The starting design is a nanobody (VHH) that sits against a bacterial polymerase beta nucleotidyltransferase domain-containing protein, using all three CDRs and part of its framework. Every structure and outcome here is a computational prediction, not a laboratory measurement.

Target sequence: MERIYEEIAKIGRRNRVQKIVLFGSRARNTNHEKSDIDIAVYGCDDFEQFQHEVEEQTWTLLQYDIIDMEQDGISEELKQEIKKDGVILYEKI

Starting design: QVQLQESGGGLVQAGGSLRLSCAASGSSVSEMVSTWYRQAPGKQREWVATMFSEGTINYASSVEGRFTLSRDNAKNTVYLQMNSLKPEDTAVYYCNLLSLGGSYWGQGTQVTVSS

Here is the predicted structure of the unmutated complex.
């Protein structure tokens, strides 16, 4: 069941991303059964490929909300939410 | 509801060892992502190590080779074995258990490494 997070971490590793962080309701423990899986990705050179692999290759019917943290315009509120509540799924050494 | 309790912290001299425990109830640690973080006074919380449910383990570069993450499924407990401790390892250590159902934290256990 929790293999989805492991699958996401493996996708991050092979796409050579710097970090993946779970945020949102599942990180805050306020989720319901059908809540989205909210993840932030850092240092991702090909975000479209990463997003495609996460959405197509993981075994779940849940929806993803995937945020490229390298894009312009990331709100300070989102950055603080991730800092406060985020759970690291993958981090490159 | 998942509940967890960290233990095993204490005062130790540099070069020494400690083993932290994260004992869980309400769900099996074998089905969860287990992560240790630490936070020193005045600093941001730092990731230490993660073990996925299938057993893959990743370590922060600052602890790799010195710390070992493991679990005992019969006791429903995750362990962080900390060897060759340095004063810079001084922090409150927190265990996090993660499933799709939620994210669960303990209250922390203090580790103090004296020179």
């Amino acid at each position: 069941m929790e293999r989805i997070y492991e699958e996401i971490a493996k996708i991050g590793r092979r796409n050579r991303v710097q970090k993946i962080v779970l945020f949102g309701s599942r990180a805050r423990n306020t989720n319901h059964e059908k809540s989205d899986i909210d993840i932030a990705v850092y240092g991702c050179d090909d975000f479209e490929q990463f997003q495609h692999e996460v959405e197509e290759q993981t075994w779940t019917l849940l929806q993803y909300d995937i945020i490229d943290m390298e894009q312009d315009g990331i709100s300070e509120e989102l950055k603080q939410e991730i800092k406060k509540d985020g759970v690291i799924l993958y981090e490159k050494i | 509801q998942v509940q967890l309790q960290e233990s095993g912290g204490g005062l130790v001299q540099a070069g020494g060892s400690l083993r932290l425990s994260c004992a869980a109830s309400g769900s099996s640690v074998s089905e969860m992502v287990s992560t240790w973080y630490r936070q020193a006074p005045g600093k941001q919380r730092e990731w230490v190590a993660t073990m996925f449910s299938e057993g893959t383990i990743n370590y922060a570069s600052s602890v790799e080779g010195r710390f070992t993450l493991s679990r005992d499924n019969a006791k429903n407990t995750v362990y962080l074995q900390m060897n060759s401790l340095k004063p810079e390892d001084t922090a409150v250590y927190y265990c996090n258990l993660l499933s799709l159902g939620g994210s669960y934290w303990g209250q922390g256990t203090q580790v103090t490494v004296s020179s």

Numbering is sequential along each chain, and residues are the binder's unless marked as the target's. V33, F52, L98 and L100 gather around the target's helical Y5, while E31 and E54 lie near the like charges of target E2 and E6. Framework residues Y37 and W47 meet the target strand carrying I88, and S103 and Y104 in CDR3 rest on target A27 and N29. Each variant is built on, and compared with, the best design so far, the incumbent.

G102D+S103R changes a glycine that skims target R26, N29 and N31, and the serine on target A27. The variant is predicted to bind far worse, and no reliable pose emerges. Two larger, charged side chains may not fit here, but their effects cannot be separated.

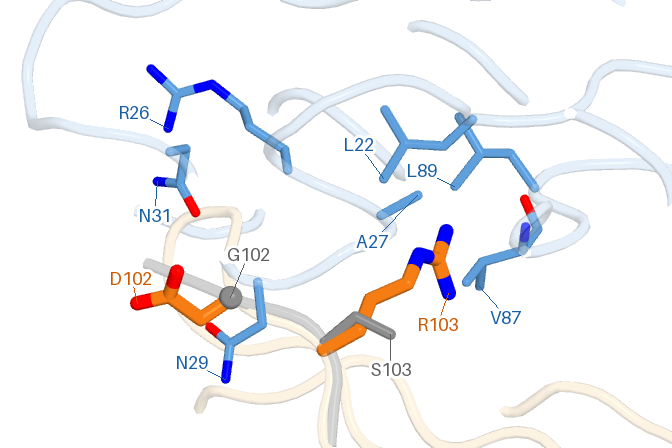
G102D+S103R laid onto the earlier pose, with old side chains gray, new ones orange and target residues, including R26, A27 and N29, blue. Only one of the repeated predictions is pictured each time, with dashes for its possible hydrogen bonds; the text goes by what most predictions agree on, which may be fewer bonds.

F52V replaces the CDR2 ring that lies against target Y5, E6 and A9. The predicted effect is negative. Valine keeps target E6 and A9 and reaches L89, but loses Y5. New hydrogen bonds from Q44 and T50 apparently do not make up for the ring's broad coverage of the helix.

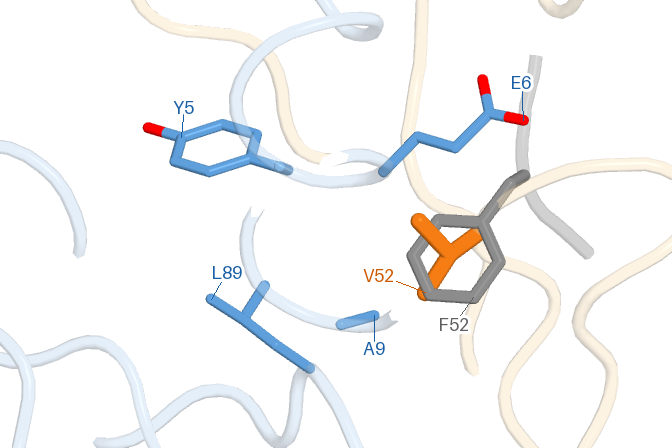
F52V beside target Y5, E6, A9 and L89.

G101R+S103V alters a glycine that brushes target N29 and N31, along with the serine on target A27. Predicted binding is essentially unchanged, and the incumbent stays. R101 remains peripheral, while V103 adds packing and a backbone hydrogen bond to target N29. The contacts do not explain why these additions bring no net gain.

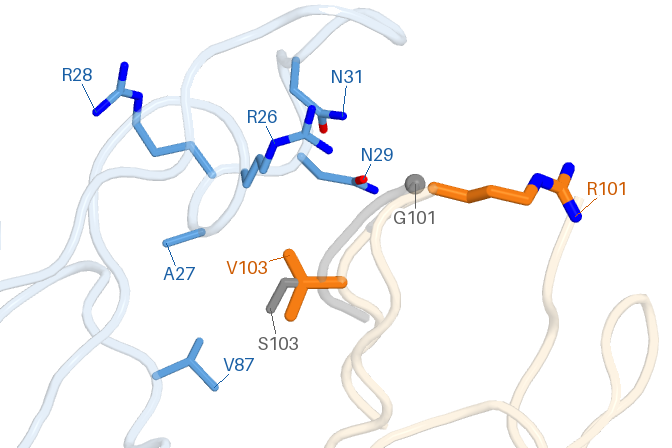
G101R+S103V with target R26, A27, N29 and N31.

Y59F+S99G changes a CDR2 tyrosine with no lasting target contact and a CDR3 serine that leans on target E2. The pair is disfavored by the calculation. F59 only grazes target I93, and G99 trades target E2 for a faint touch on Y5. Lost packing or a more flexible loop could be responsible, though neither mutation is tested alone.

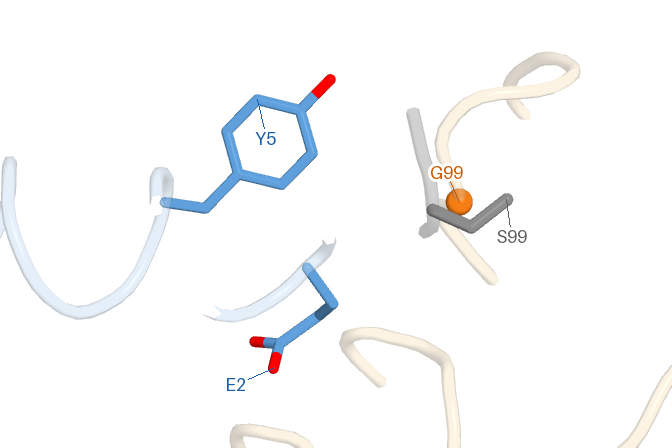
S99G near target E2 and Y5.

T50L+N58S+G101H changes three residues in marginal contact: T50 with target I88, N58 with target Y90, and G101 with target N29 and N31. The variant is predicted to bind better and becomes the incumbent. L50 now packs against target L89, whereas S58 makes no stable contact and H101 stays peripheral. Leucine on a hydrophobic strand is a plausible explanation, but the gain belongs to the three together.

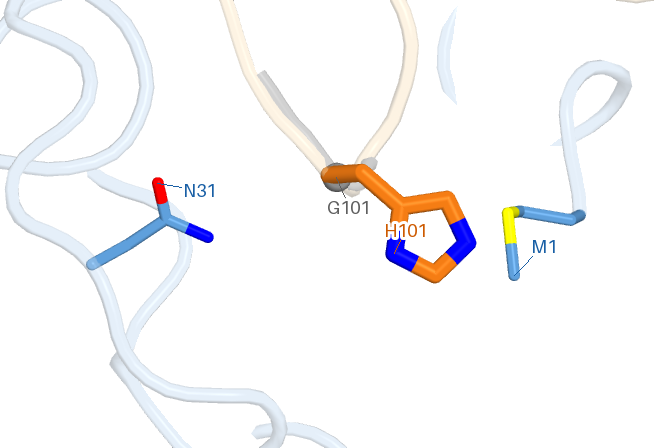
G101H near target M1 and N31.

F52K puts lysine in place of the ring covering target Y5, E6 and A9. It is predicted to be severely damaging, and the binder cannot be placed with confidence. Any attraction to target E6 probably fails to repay the loss of a flat, nonpolar surface.

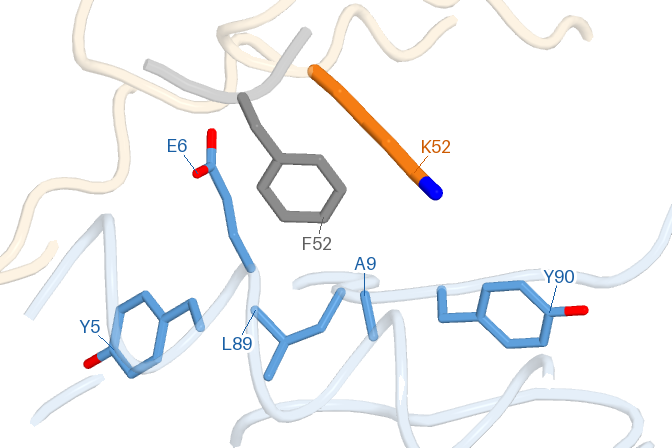
F52K with target Y5, E6, A9, L89 and Y90.

L100V shortens a CDR3 residue that, in the incumbent, packs against target Y5 and I37 and hydrogen-bonds through its backbone to target R26 and N31. The mutation is predicted to impair binding. Valine keeps those bonds and target Y5 but touches target M1 instead of I37, suggesting that leucine's reach matters.

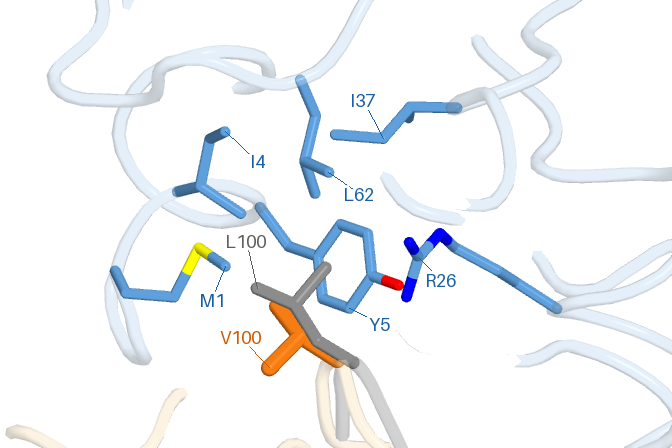
L100V among target M1, I4, Y5, R26, I37 and L62.

S103W replaces a serine that touches target A27 and, in the incumbent, makes a backbone hydrogen bond to target N29. The predicted effect is strongly negative, with no dependable pose. The indole may simply be too large for this site.

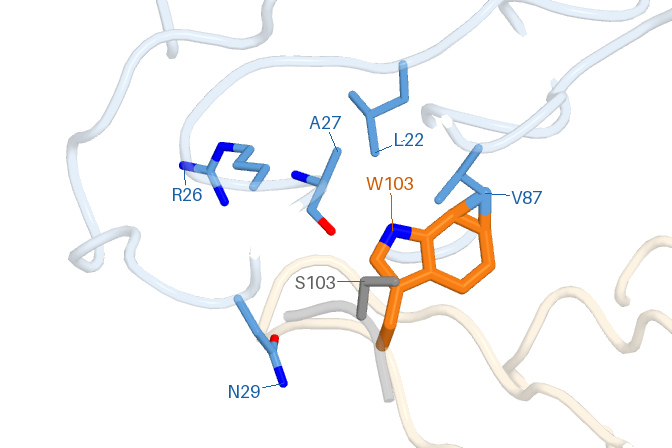
S103W with target L22, R26, A27, N29 and V87.

E31N neutralizes a CDR1 residue in glancing contact with target E2. It is predicted to be tolerated, without clear gain, and is not carried forward. Asparagine is just as loosely engaged, so repulsion at this edge probably costs little.

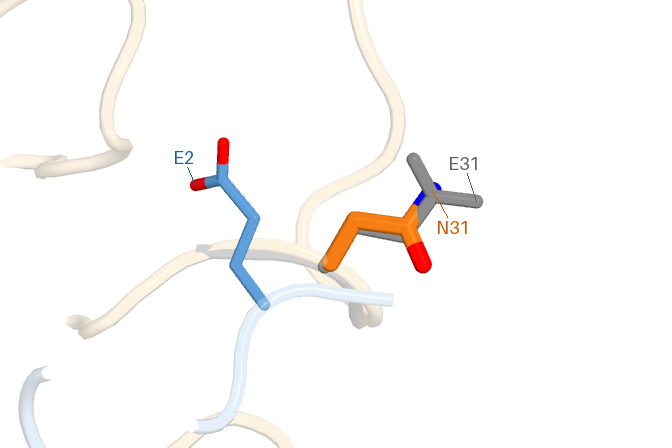
E31N beside target E2.

F52T+S103P changes both the ring on the target's Y5, E6 and A9 and the serine that meets target A27 and N29. The calculation heavily disfavors the pair and yields no trustworthy pose. Threonine offers less nonpolar surface, and proline constrains the backbone and removes its amide hydrogen, so either could be responsible.

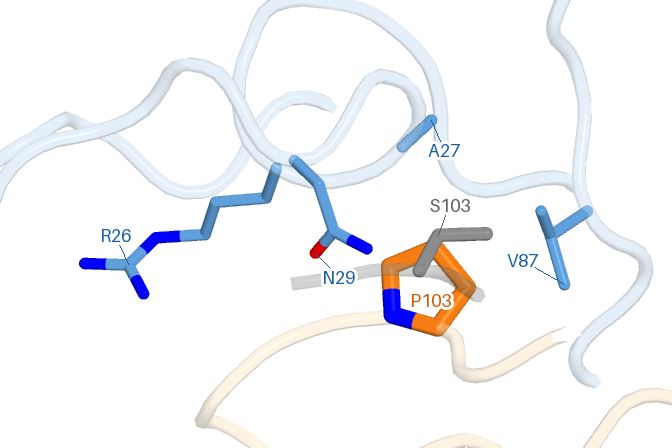
S103P near target R26, A27, N29 and V87.

N96D+L98M alters an asparagine that grazes target V87 and a leucine seated against target Y5 and L22. Binding is predicted to be much worse, and the binder's placement becomes uncertain. A charge near a hydrophobic strand may be costly, as may the loss of leucine's branched shape, but the variant cannot distinguish them.

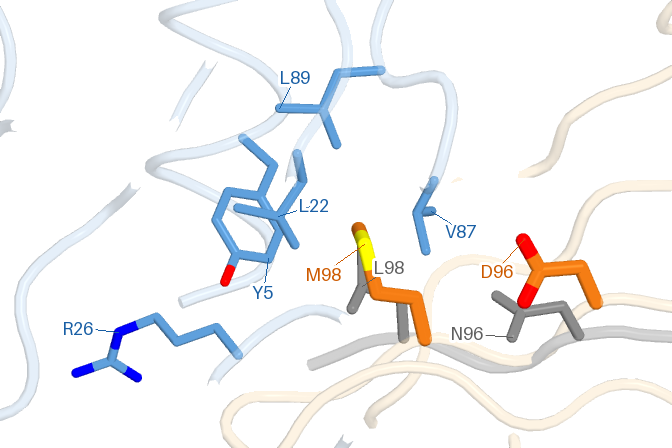
N96D+L98M among target Y5, L22, R26, V87 and L89.

E31S+S103V changes the glutamate near target E2 and the serine at target A27 and N29. The pair is predicted to be advantageous, and both mutations are kept. S31 hardly engages the target, while V103 retains the backbone hydrogen bond and packs against both target A27 and N29. Elsewhere, L50 gains target I88 and L100 gains target I4, although Y104 leaves target N29. The binder may be settling more snugly overall.

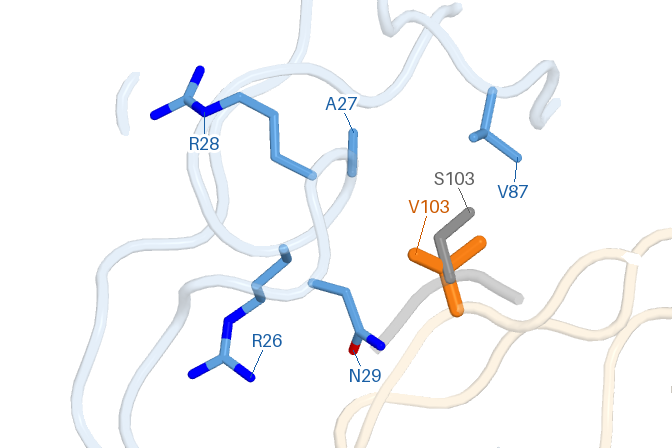
S103V with target R26, A27, R28, N29 and V87.

L50I moves the branch point of a side chain that now spans target I88 and L89. The variant is predicted to bind worse. Isoleucine holds only target L89, and L100 loses a contact with target L62. Since the two isomers are similarly hydrophobic, shape is the likely difference.

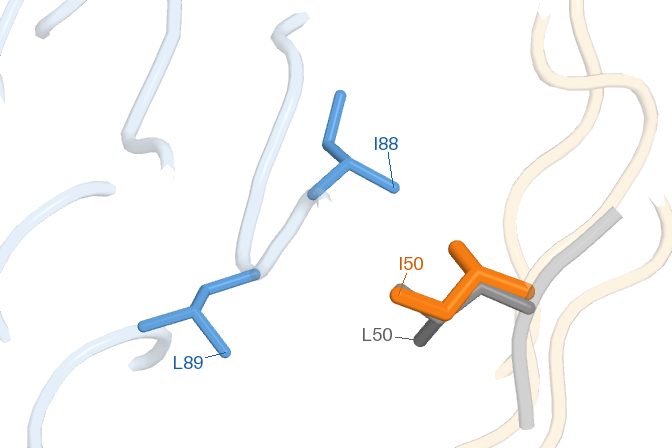
L50I beside target I88 and L89.

F52K is applied to the present incumbent, where the ring rests on target E6 and A9. It is predicted to impair binding sharply, again leaving no credible pose. The same result in two backgrounds suggests that this patch needs nonpolar coverage despite its nearby acid.

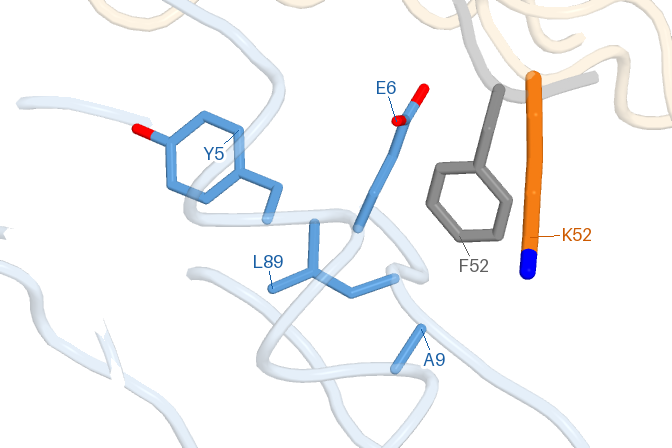
F52K near target Y5, E6, A9 and L89.

V103S restores serine where valine packs against target A27 and N29 and bonds to the latter through its backbone. The predicted effect is negative. Serine touches target A27 and hydrogen-bonds to its backbone but gives up target N29, which Y104 regains. W47 also loses a hydrogen bond to target E91, and L50 its packing on target I88. This reversal isolates a benefit of valine in this background, probably from its compact nonpolar surface.

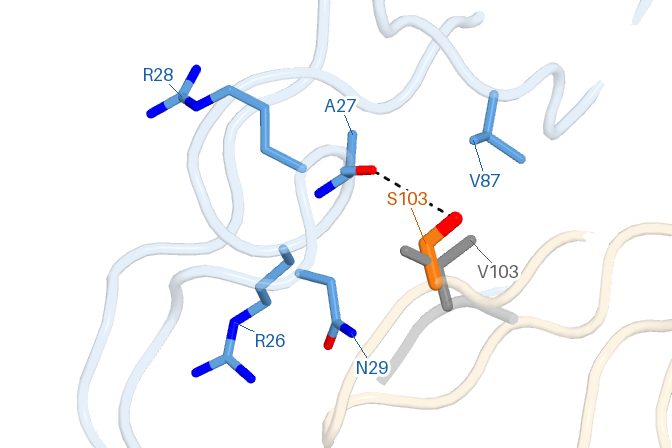
V103S with target R26, A27, R28, N29 and V87.

V33I lengthens a CDR1 side chain that sits against target Y5. It is predicted to improve binding and joins the incumbent. I33 packs against target E6 instead, while L50 loses target L89, E54 loses its packing on target E6, and L100 loses target I37. Less contact between the two glutamates might help, but the contacts do not clearly explain the gain.

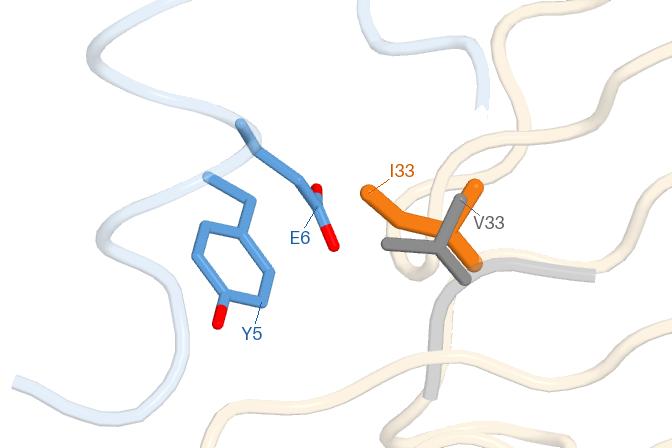
V33I beside target Y5 and E6.

The best design overall carries E31S+V33I+T50L+N58S+G101H+S103V. It is predicted to bind far better than the starting design, and its interface is modelled with confidence.

Final design: QVQLQESGGGLVQAGGSLRLSCAASGSSVSSMISTWYRQAPGKQREWVALMFSEGTISYASSVEGRFTLSRDNAKNTVYLQMNSLKPEDTAVYYCNLLSLHGVYWGQGTQVTVSS

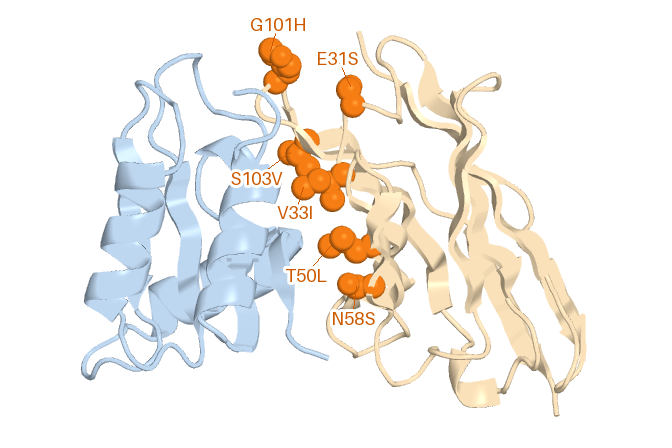
The final complex, with the target pale blue, the binder pale orange and side chains that differ from the start as orange spheres.

The predictions favor a binder that covers the target's Y5–A9 helical face and I88 strand with well-fitted nonpolar side chains. On the helix, that means an aromatic ring at binder position 52, isoleucine over valine at 33, and leucines at 98 and 100, although 98 is only varied in a pair. On the strand, leucine is preferred to isoleucine at 50. Position 103 is best served by a compact valine against target A27 and N29. Unvaried residues complete the modelled interface: Y37 bonds to the backbone of target I88, W47 engages target I88 and E91, Q44 rests on target K83, and S53 bonds to target R3 and E6.

The predictions argue against shrinking or charging position 52, shortening 100, and placing tryptophan at 103. On the weaker evidence of paired mutations, they also discourage arginine or proline at 103, aspartate at 96 or 102, and glycine at 99.